Student: The target is a winged helix-turn-helix domain-containing protein from Chitinophaga, and a strand tyrosine stands out at its site. What surrounds it?

Target sequence: MERIIKTSYYDPEANEFYASHGRPRKVAPEVKKVYKCLYDNANKLISREAIMDNVFGKDNHDINKLYVYISRIRRIIKDHFGSRIHNVRGKGYKLIVPVT

Starting nanobody, numbered sequentially: QVQLQESGGGLVQPGGSLRLSCSASGSVSGIFIMGWYRQALGKQRELVANINIEGETYYIDSVKGRFTISRDNAKNMVYLQMNSLKPEDTAVYFCNAVQASLTVRRLVLRYWGQGTQVTVSS

Tutor: That is target Y9, met by binder F32 and I33 in CDR1 and V98 in CDR3. The structures and every effect on binding here come from computation, not experiment.

Student: What does E54D/L107G do?

Tutor: The modelled interface holds level, so the start remains the reference, our best design so far. In CDR2, the shorter acid keeps the salt bridge to target K6. In CDR3, glycine gives up leucine's packing against target P98 and T100, while binder V108 reaches Y9, perhaps compensating.

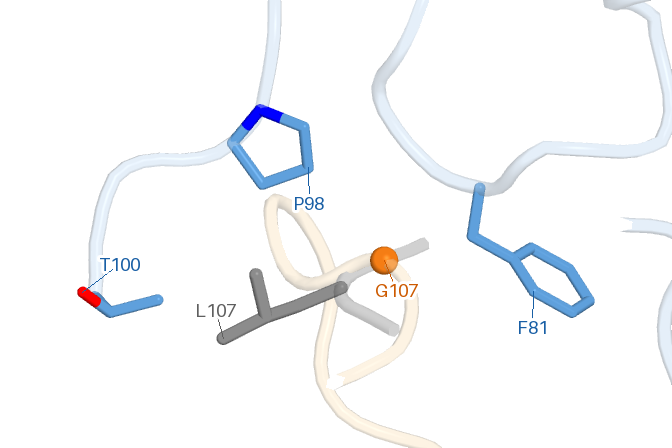
L107G near target F81, P98 and T100, with the old side chain gray, the new one orange and target residues blue. Each close-up shows one of several predicted models, with close polar atoms joined by dashes; only those that persist from model to model count as bonds in the text.

Student: And Y58F, in CDR2?

Tutor: It performs about the same in silico and is not kept. Either ring rests against target R23 and P24, so the hydroxyl seems dispensable.

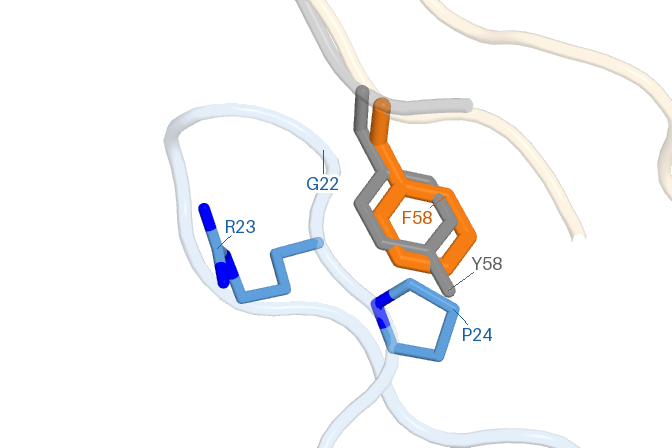
Y58F beside target G22, R23 and P24.

Student: How does F32E/L102T fare?

Tutor: It is predicted to bind more weakly and is dropped. Binder F32 lies against target K6, T7 and Y9, while L102 in CDR3 only grazes I5. The candidate has no reliable placement; trading a buried ring for a charge may be why, though neither replacement is isolated.

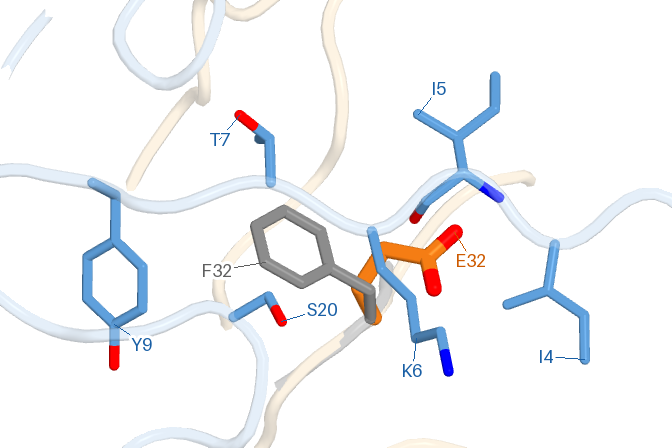
F32E laid onto the earlier pose, near target I5, K6, T7 and Y9.

Student: What about I33L/R105K?

Tutor: This candidate underperforms in silico and is discarded, its pose uncertain. Binder I33 fits against target Y9, H21 and G22, whereas R105 in CDR3 has no lasting contact. Leucine's different branching may fit poorly, but that is an inference.

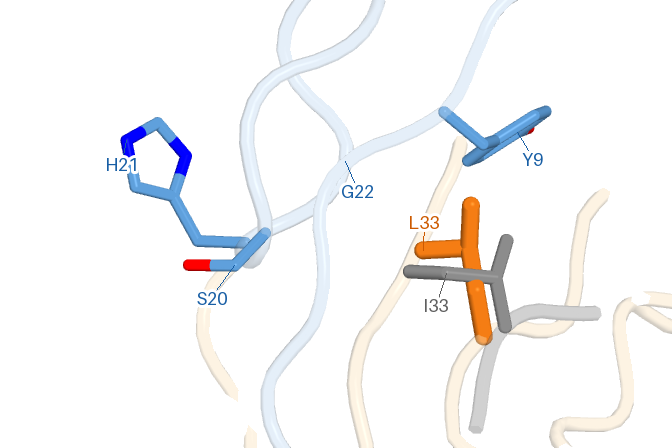
I33L beside target Y9, S20, H21 and G22.

Student: What happens with E56R, in CDR2?

Tutor: The modelled interface improves greatly, making this the reference. Both side chains merely brush target H21, so direct contacts don't explain it. The pose shifts: binder F32 gains target I5 and F81, and the G30 backbone hydrogen-bonds to target E2, while some contacts go, including binder L47 with target Y18.

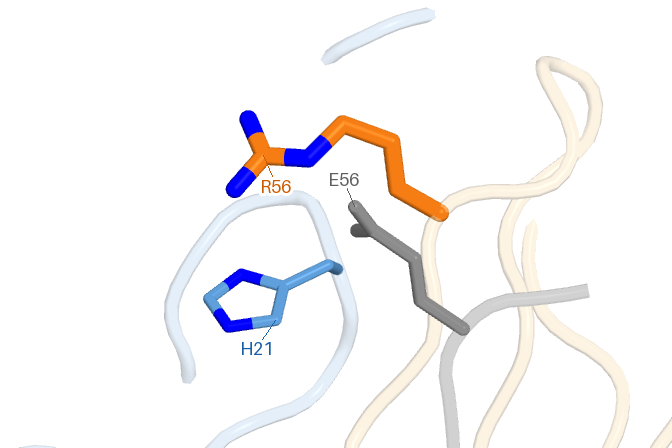
E56R near target H21.

Student: And A100R/V104G, both in CDR3?

Tutor: The pair outperforms in silico and is carried forward. Arginine, like alanine, lies against target F81, and its long aliphatic stem may cover more of the ring. Glycine loosens the contact with target V99, binder L107 gains target S83, and the G30 hydrogen bond goes. Neither replacement can take sole credit.

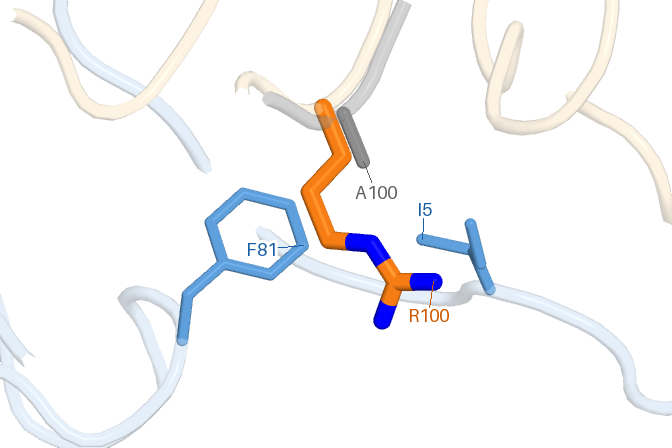
A100R beside target I5 and F81.

Student: What of I53L/E54Q, in CDR2?

Tutor: Binding is predicted to be tighter, and both join the reference. Position 53 moves from target I4 to E2 and R3. Glutamine gives up the K6 salt bridge but still leans on that lysine, and hydrogen-bonds to the target I5 backbone. Its amide can donate to a backbone carbonyl, as a carboxylate cannot, which may contribute.

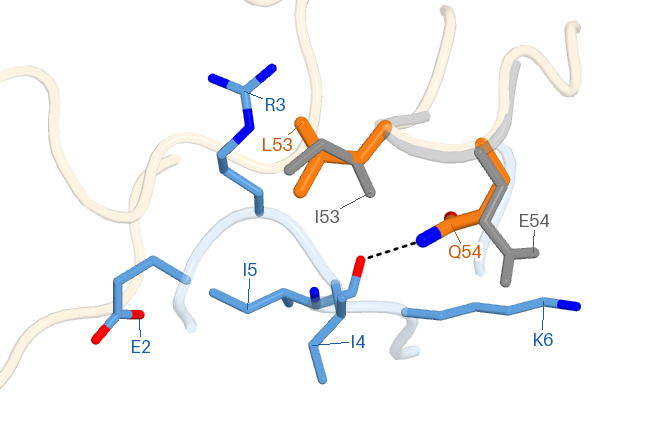
I53L/E54Q along target E2, R3, I4, I5 and K6.

Student: How about N50H/R106G?

Tutor: The modelled interaction gets much weaker, so the reference stands. Binder N50 in CDR2 hydrogen-bonds to the target G22 backbone, while R106 in CDR3 only skims Y39 and V97. The candidate cannot be placed reliably. Histidine may crowd G22, or glycine may slacken CDR3.

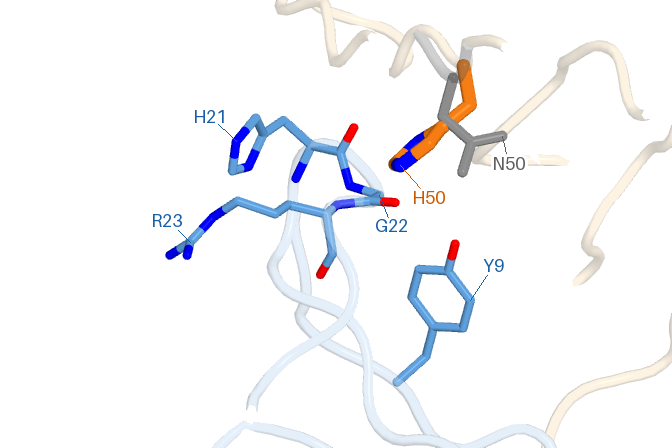
N50H laid onto the earlier pose, near target Y9, H21, G22 and R23.

Student: What does N52I/L107I give?

Tutor: A large loss in predicted binding, and it is set aside with no dependable pose. Binder N52 in CDR2 hydrogen-bonds to the target S20 backbone, which isoleucine's side chain cannot do. Binder L107 now nestles among target Y39, F81, S83 and V97, its backbone bonded to Y39, so altered branching could also matter.

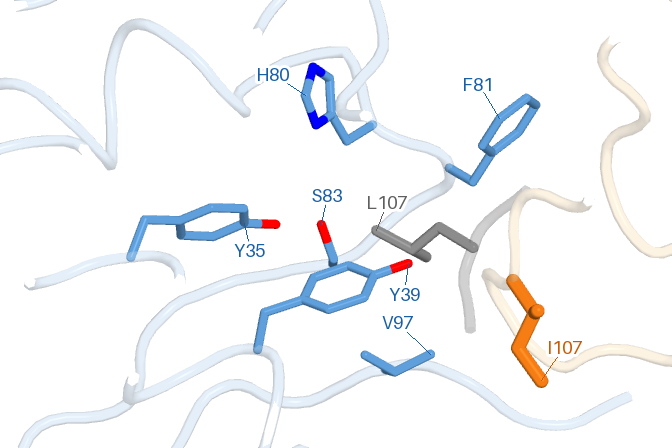
L107I laid onto the earlier pose, near target Y39, F81, S83 and V97.

Student: And F32Y/L102V?

Tutor: The modelled interface deteriorates, and neither is kept. Tyrosine retains target I5 and F81 and hydrogen-bonds to T7, but loses the packing with Y9. Valine adds a backbone hydrogen bond to target T100, while binder L53 loses target R3. New hydrogen bonds apparently need not repay lost packing.

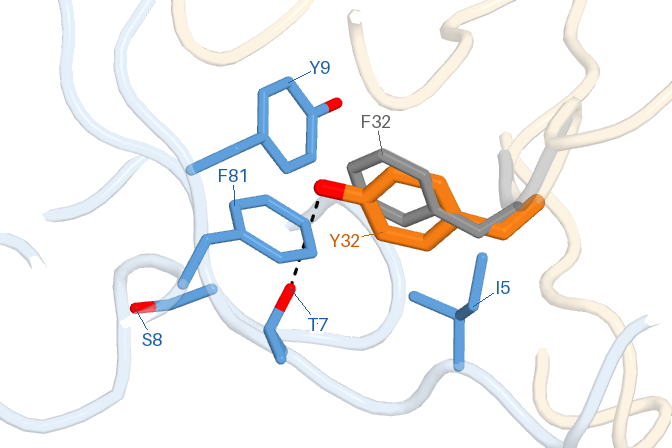
F32Y among target I5, T7, Y9 and F81.

Student: Where does Q54D/L109P land?

Tutor: Far below the reference in silico, so it is dropped, its pose unresolved. Aspartate removes the amide that bonds to the target I5 backbone. Binder L109 in CDR3 has no consistent contact, but proline could distort the loop. Since D54 is tolerated in the starting design, the acid alone may not be responsible.

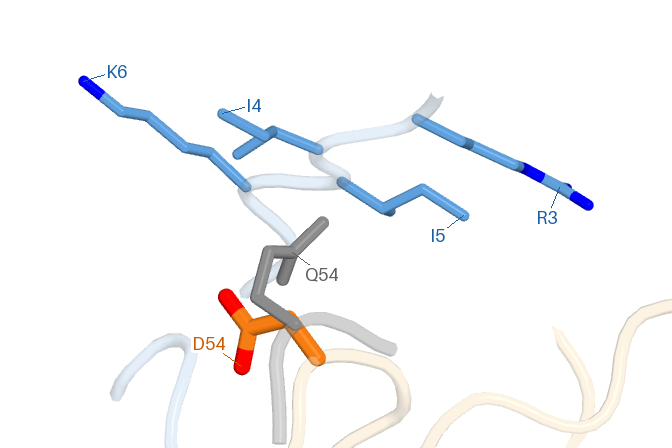
Q54D near target R3, I4, I5 and K6.

Student: What about the reversal, R56E?

Tutor: Predicted binding is essentially unchanged, and R56 stays. Glutamate turns a like-charge encounter with target K6 into a salt bridge, and binder Y58 gains target H21, without net benefit. The earlier gain evidently does not require arginine in this background.

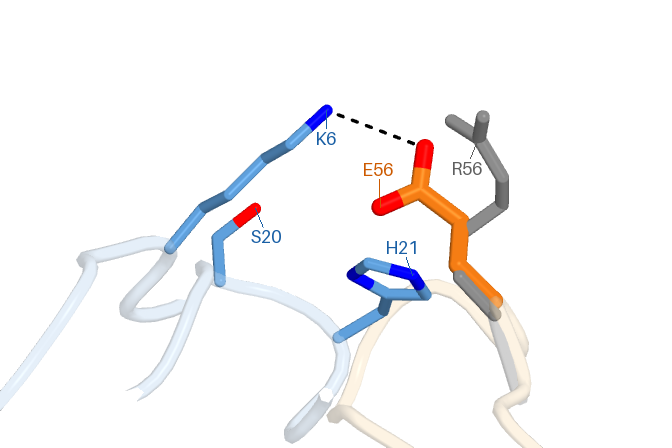
R56E near target K6, S20 and H21.

Student: And R100P/L102P?

Tutor: This candidate underperforms badly in silico and is rejected. Binder R100 rests against target I5 and F81, while L102 lightly touches V99 and T100. No trustworthy pose emerges; the prolines may bend CDR3 away, besides removing arginine's packing.

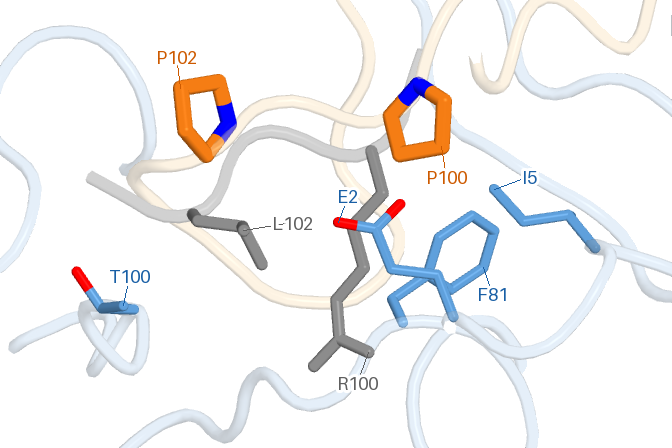
R100P/L102P near target E2, I5, F81 and T100.

Student: How does Y58F behave in the current reference?

Tutor: The modelled interaction holds steady, and tyrosine is retained. Both rings cover target G22, R23 and P24, again suggesting that the ring does the work.

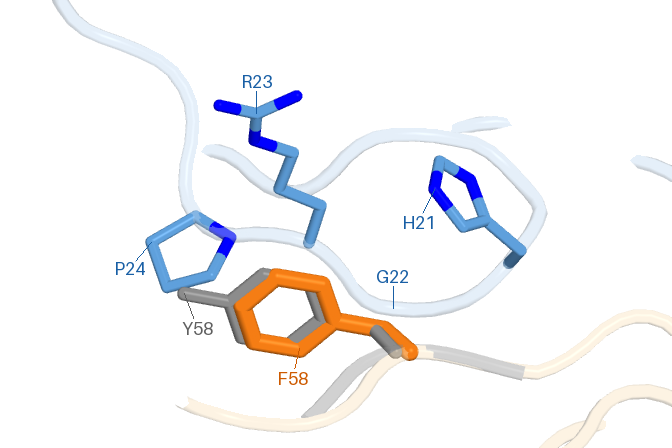
Y58F beside target H21, G22, R23 and P24.

Student: What comes of R100S/R105Q?

Tutor: It is predicted to bind more weakly and is not adopted. Serine keeps target F81 but loses I5. Glutamine removes a like charge near target K44 and just reaches Y39, while binder L53 loses target R3. Lost packing plausibly outweighs the electrostatic relief.

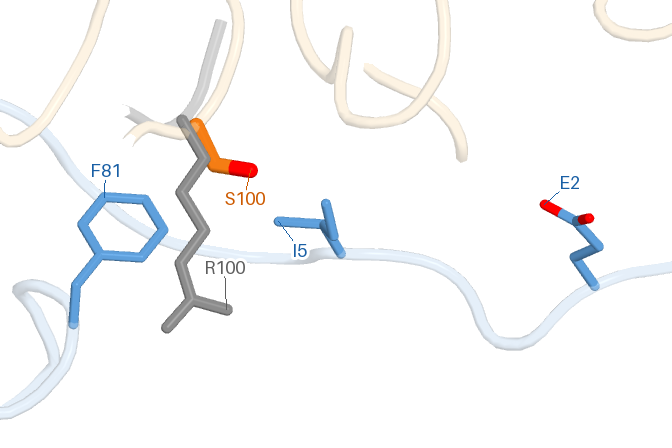
R100S near target E2, I5 and F81.

Student: And F32S alone?

Tutor: The modelled interface deteriorates sharply, so phenylalanine stays. Its ring spans target I5, T7, Y9 and F81; with serine, the binder has no settled position. This loss belongs to position 32, probably because a small polar group leaves that largely hydrophobic patch unfilled.

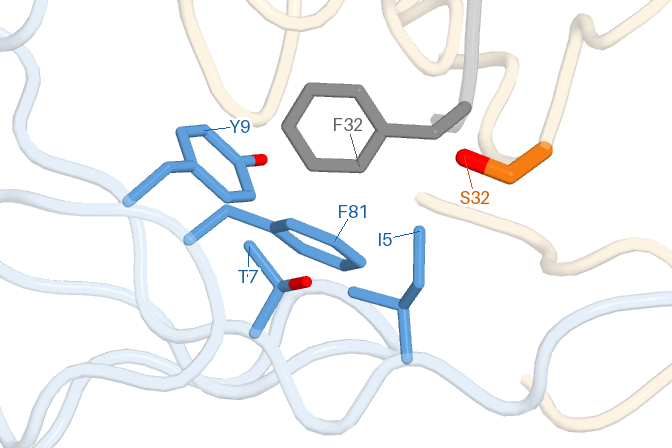
F32S among target I5, T7, Y9 and F81.

Student: What about N50L/L107A?

Tutor: Predicted binding is far weaker, and the candidate is discarded, its placement uncertain. Leucine cannot make asparagine's hydrogen bond to target G22, and alanine offers little to the pocket around target Y39, F81 and V97. Either could account for it.

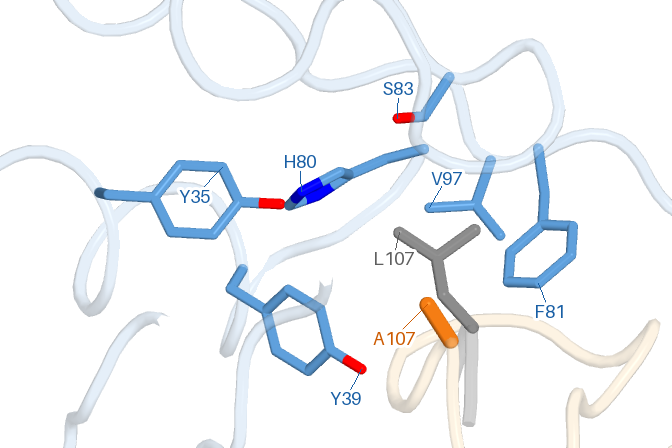
L107A laid onto the earlier pose, near target Y39, F81, S83 and V97.

Student: How does I33N/G104E do?

Tutor: The modelled interaction weakens greatly, leaving the reference in place. Asparagine puts a polar group where isoleucine meets target Y9 and H21, and glutamate adds bulk and charge near target V97 and V99. Without a credible pose, both remain suspects.

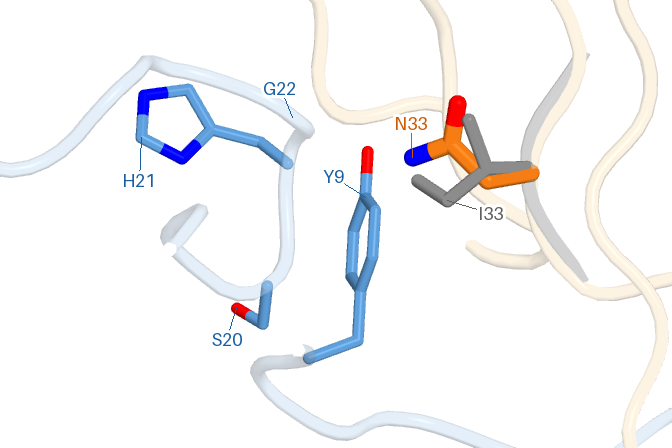
I33N beside target Y9, S20, H21 and G22.

Student: And T57I, in CDR2?

Tutor: It ties in silico and is not carried forward. Either side chain scarcely reaches target H21, so extra hydrophobicity probably has little to act on. Binder Y58 gains H21 without evident benefit.

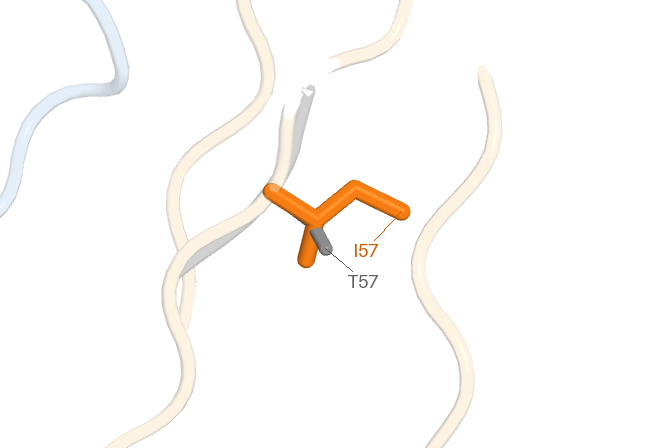
T57I, with no target residue close enough to be drawn.

Student: Which design is best overall?

Tutor: The one with I53L/E54Q/E56R/A100R/V104G. It far outperforms the start in silico, and its predicted interface is confident.

Final sequence: QVQLQESGGGLVQPGGSLRLSCSASGSVSGIFIMGWYRQALGKQRELVANINLQGRTYYIDSVKGRFTISRDNAKNMVYLQMNSLKPEDTAVYFCNAVQRSLTGRRLVLRYWGQGTQVTVSS

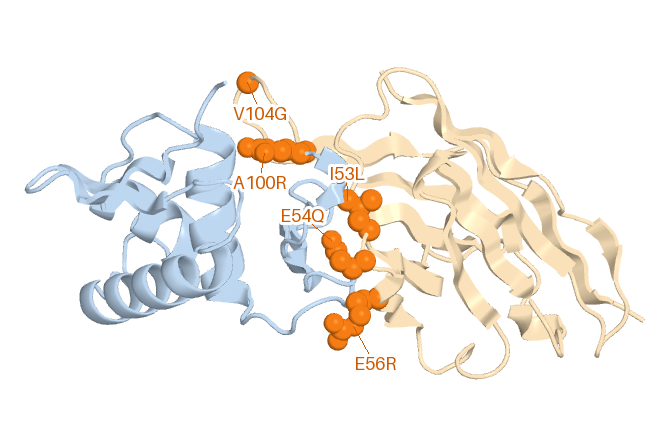
The final complex, with the target pale blue, the binder pale orange and side chains that differ from the start as orange spheres.

Student: So what does this target want from a binder?

Tutor: The predictions favor hydrophobic packing edged by hydrogen bonds to the target backbone. The clearest requirement is phenylalanine at binder 32, against target I5, T7, Y9 and F81. Paired replacements suggest isoleucine at 33 beside Y9, a long side chain at 100 over I5 and F81, and leucine at 107 in the Y39 pocket. They also point to amides at binder 50, 52 and 54, bonding to the backbone of target G22, S20 and I5 respectively.

Binder 58 accepts either tyrosine or phenylalanine over target R23 and P24, and 56 and 57 tolerate the alternatives tried in the final background. The predictions argue against small or polar residues at the hydrophobic anchors, removing those amides, prolines in CDR3, and trading packing for a new hydrogen bond or a better charge match.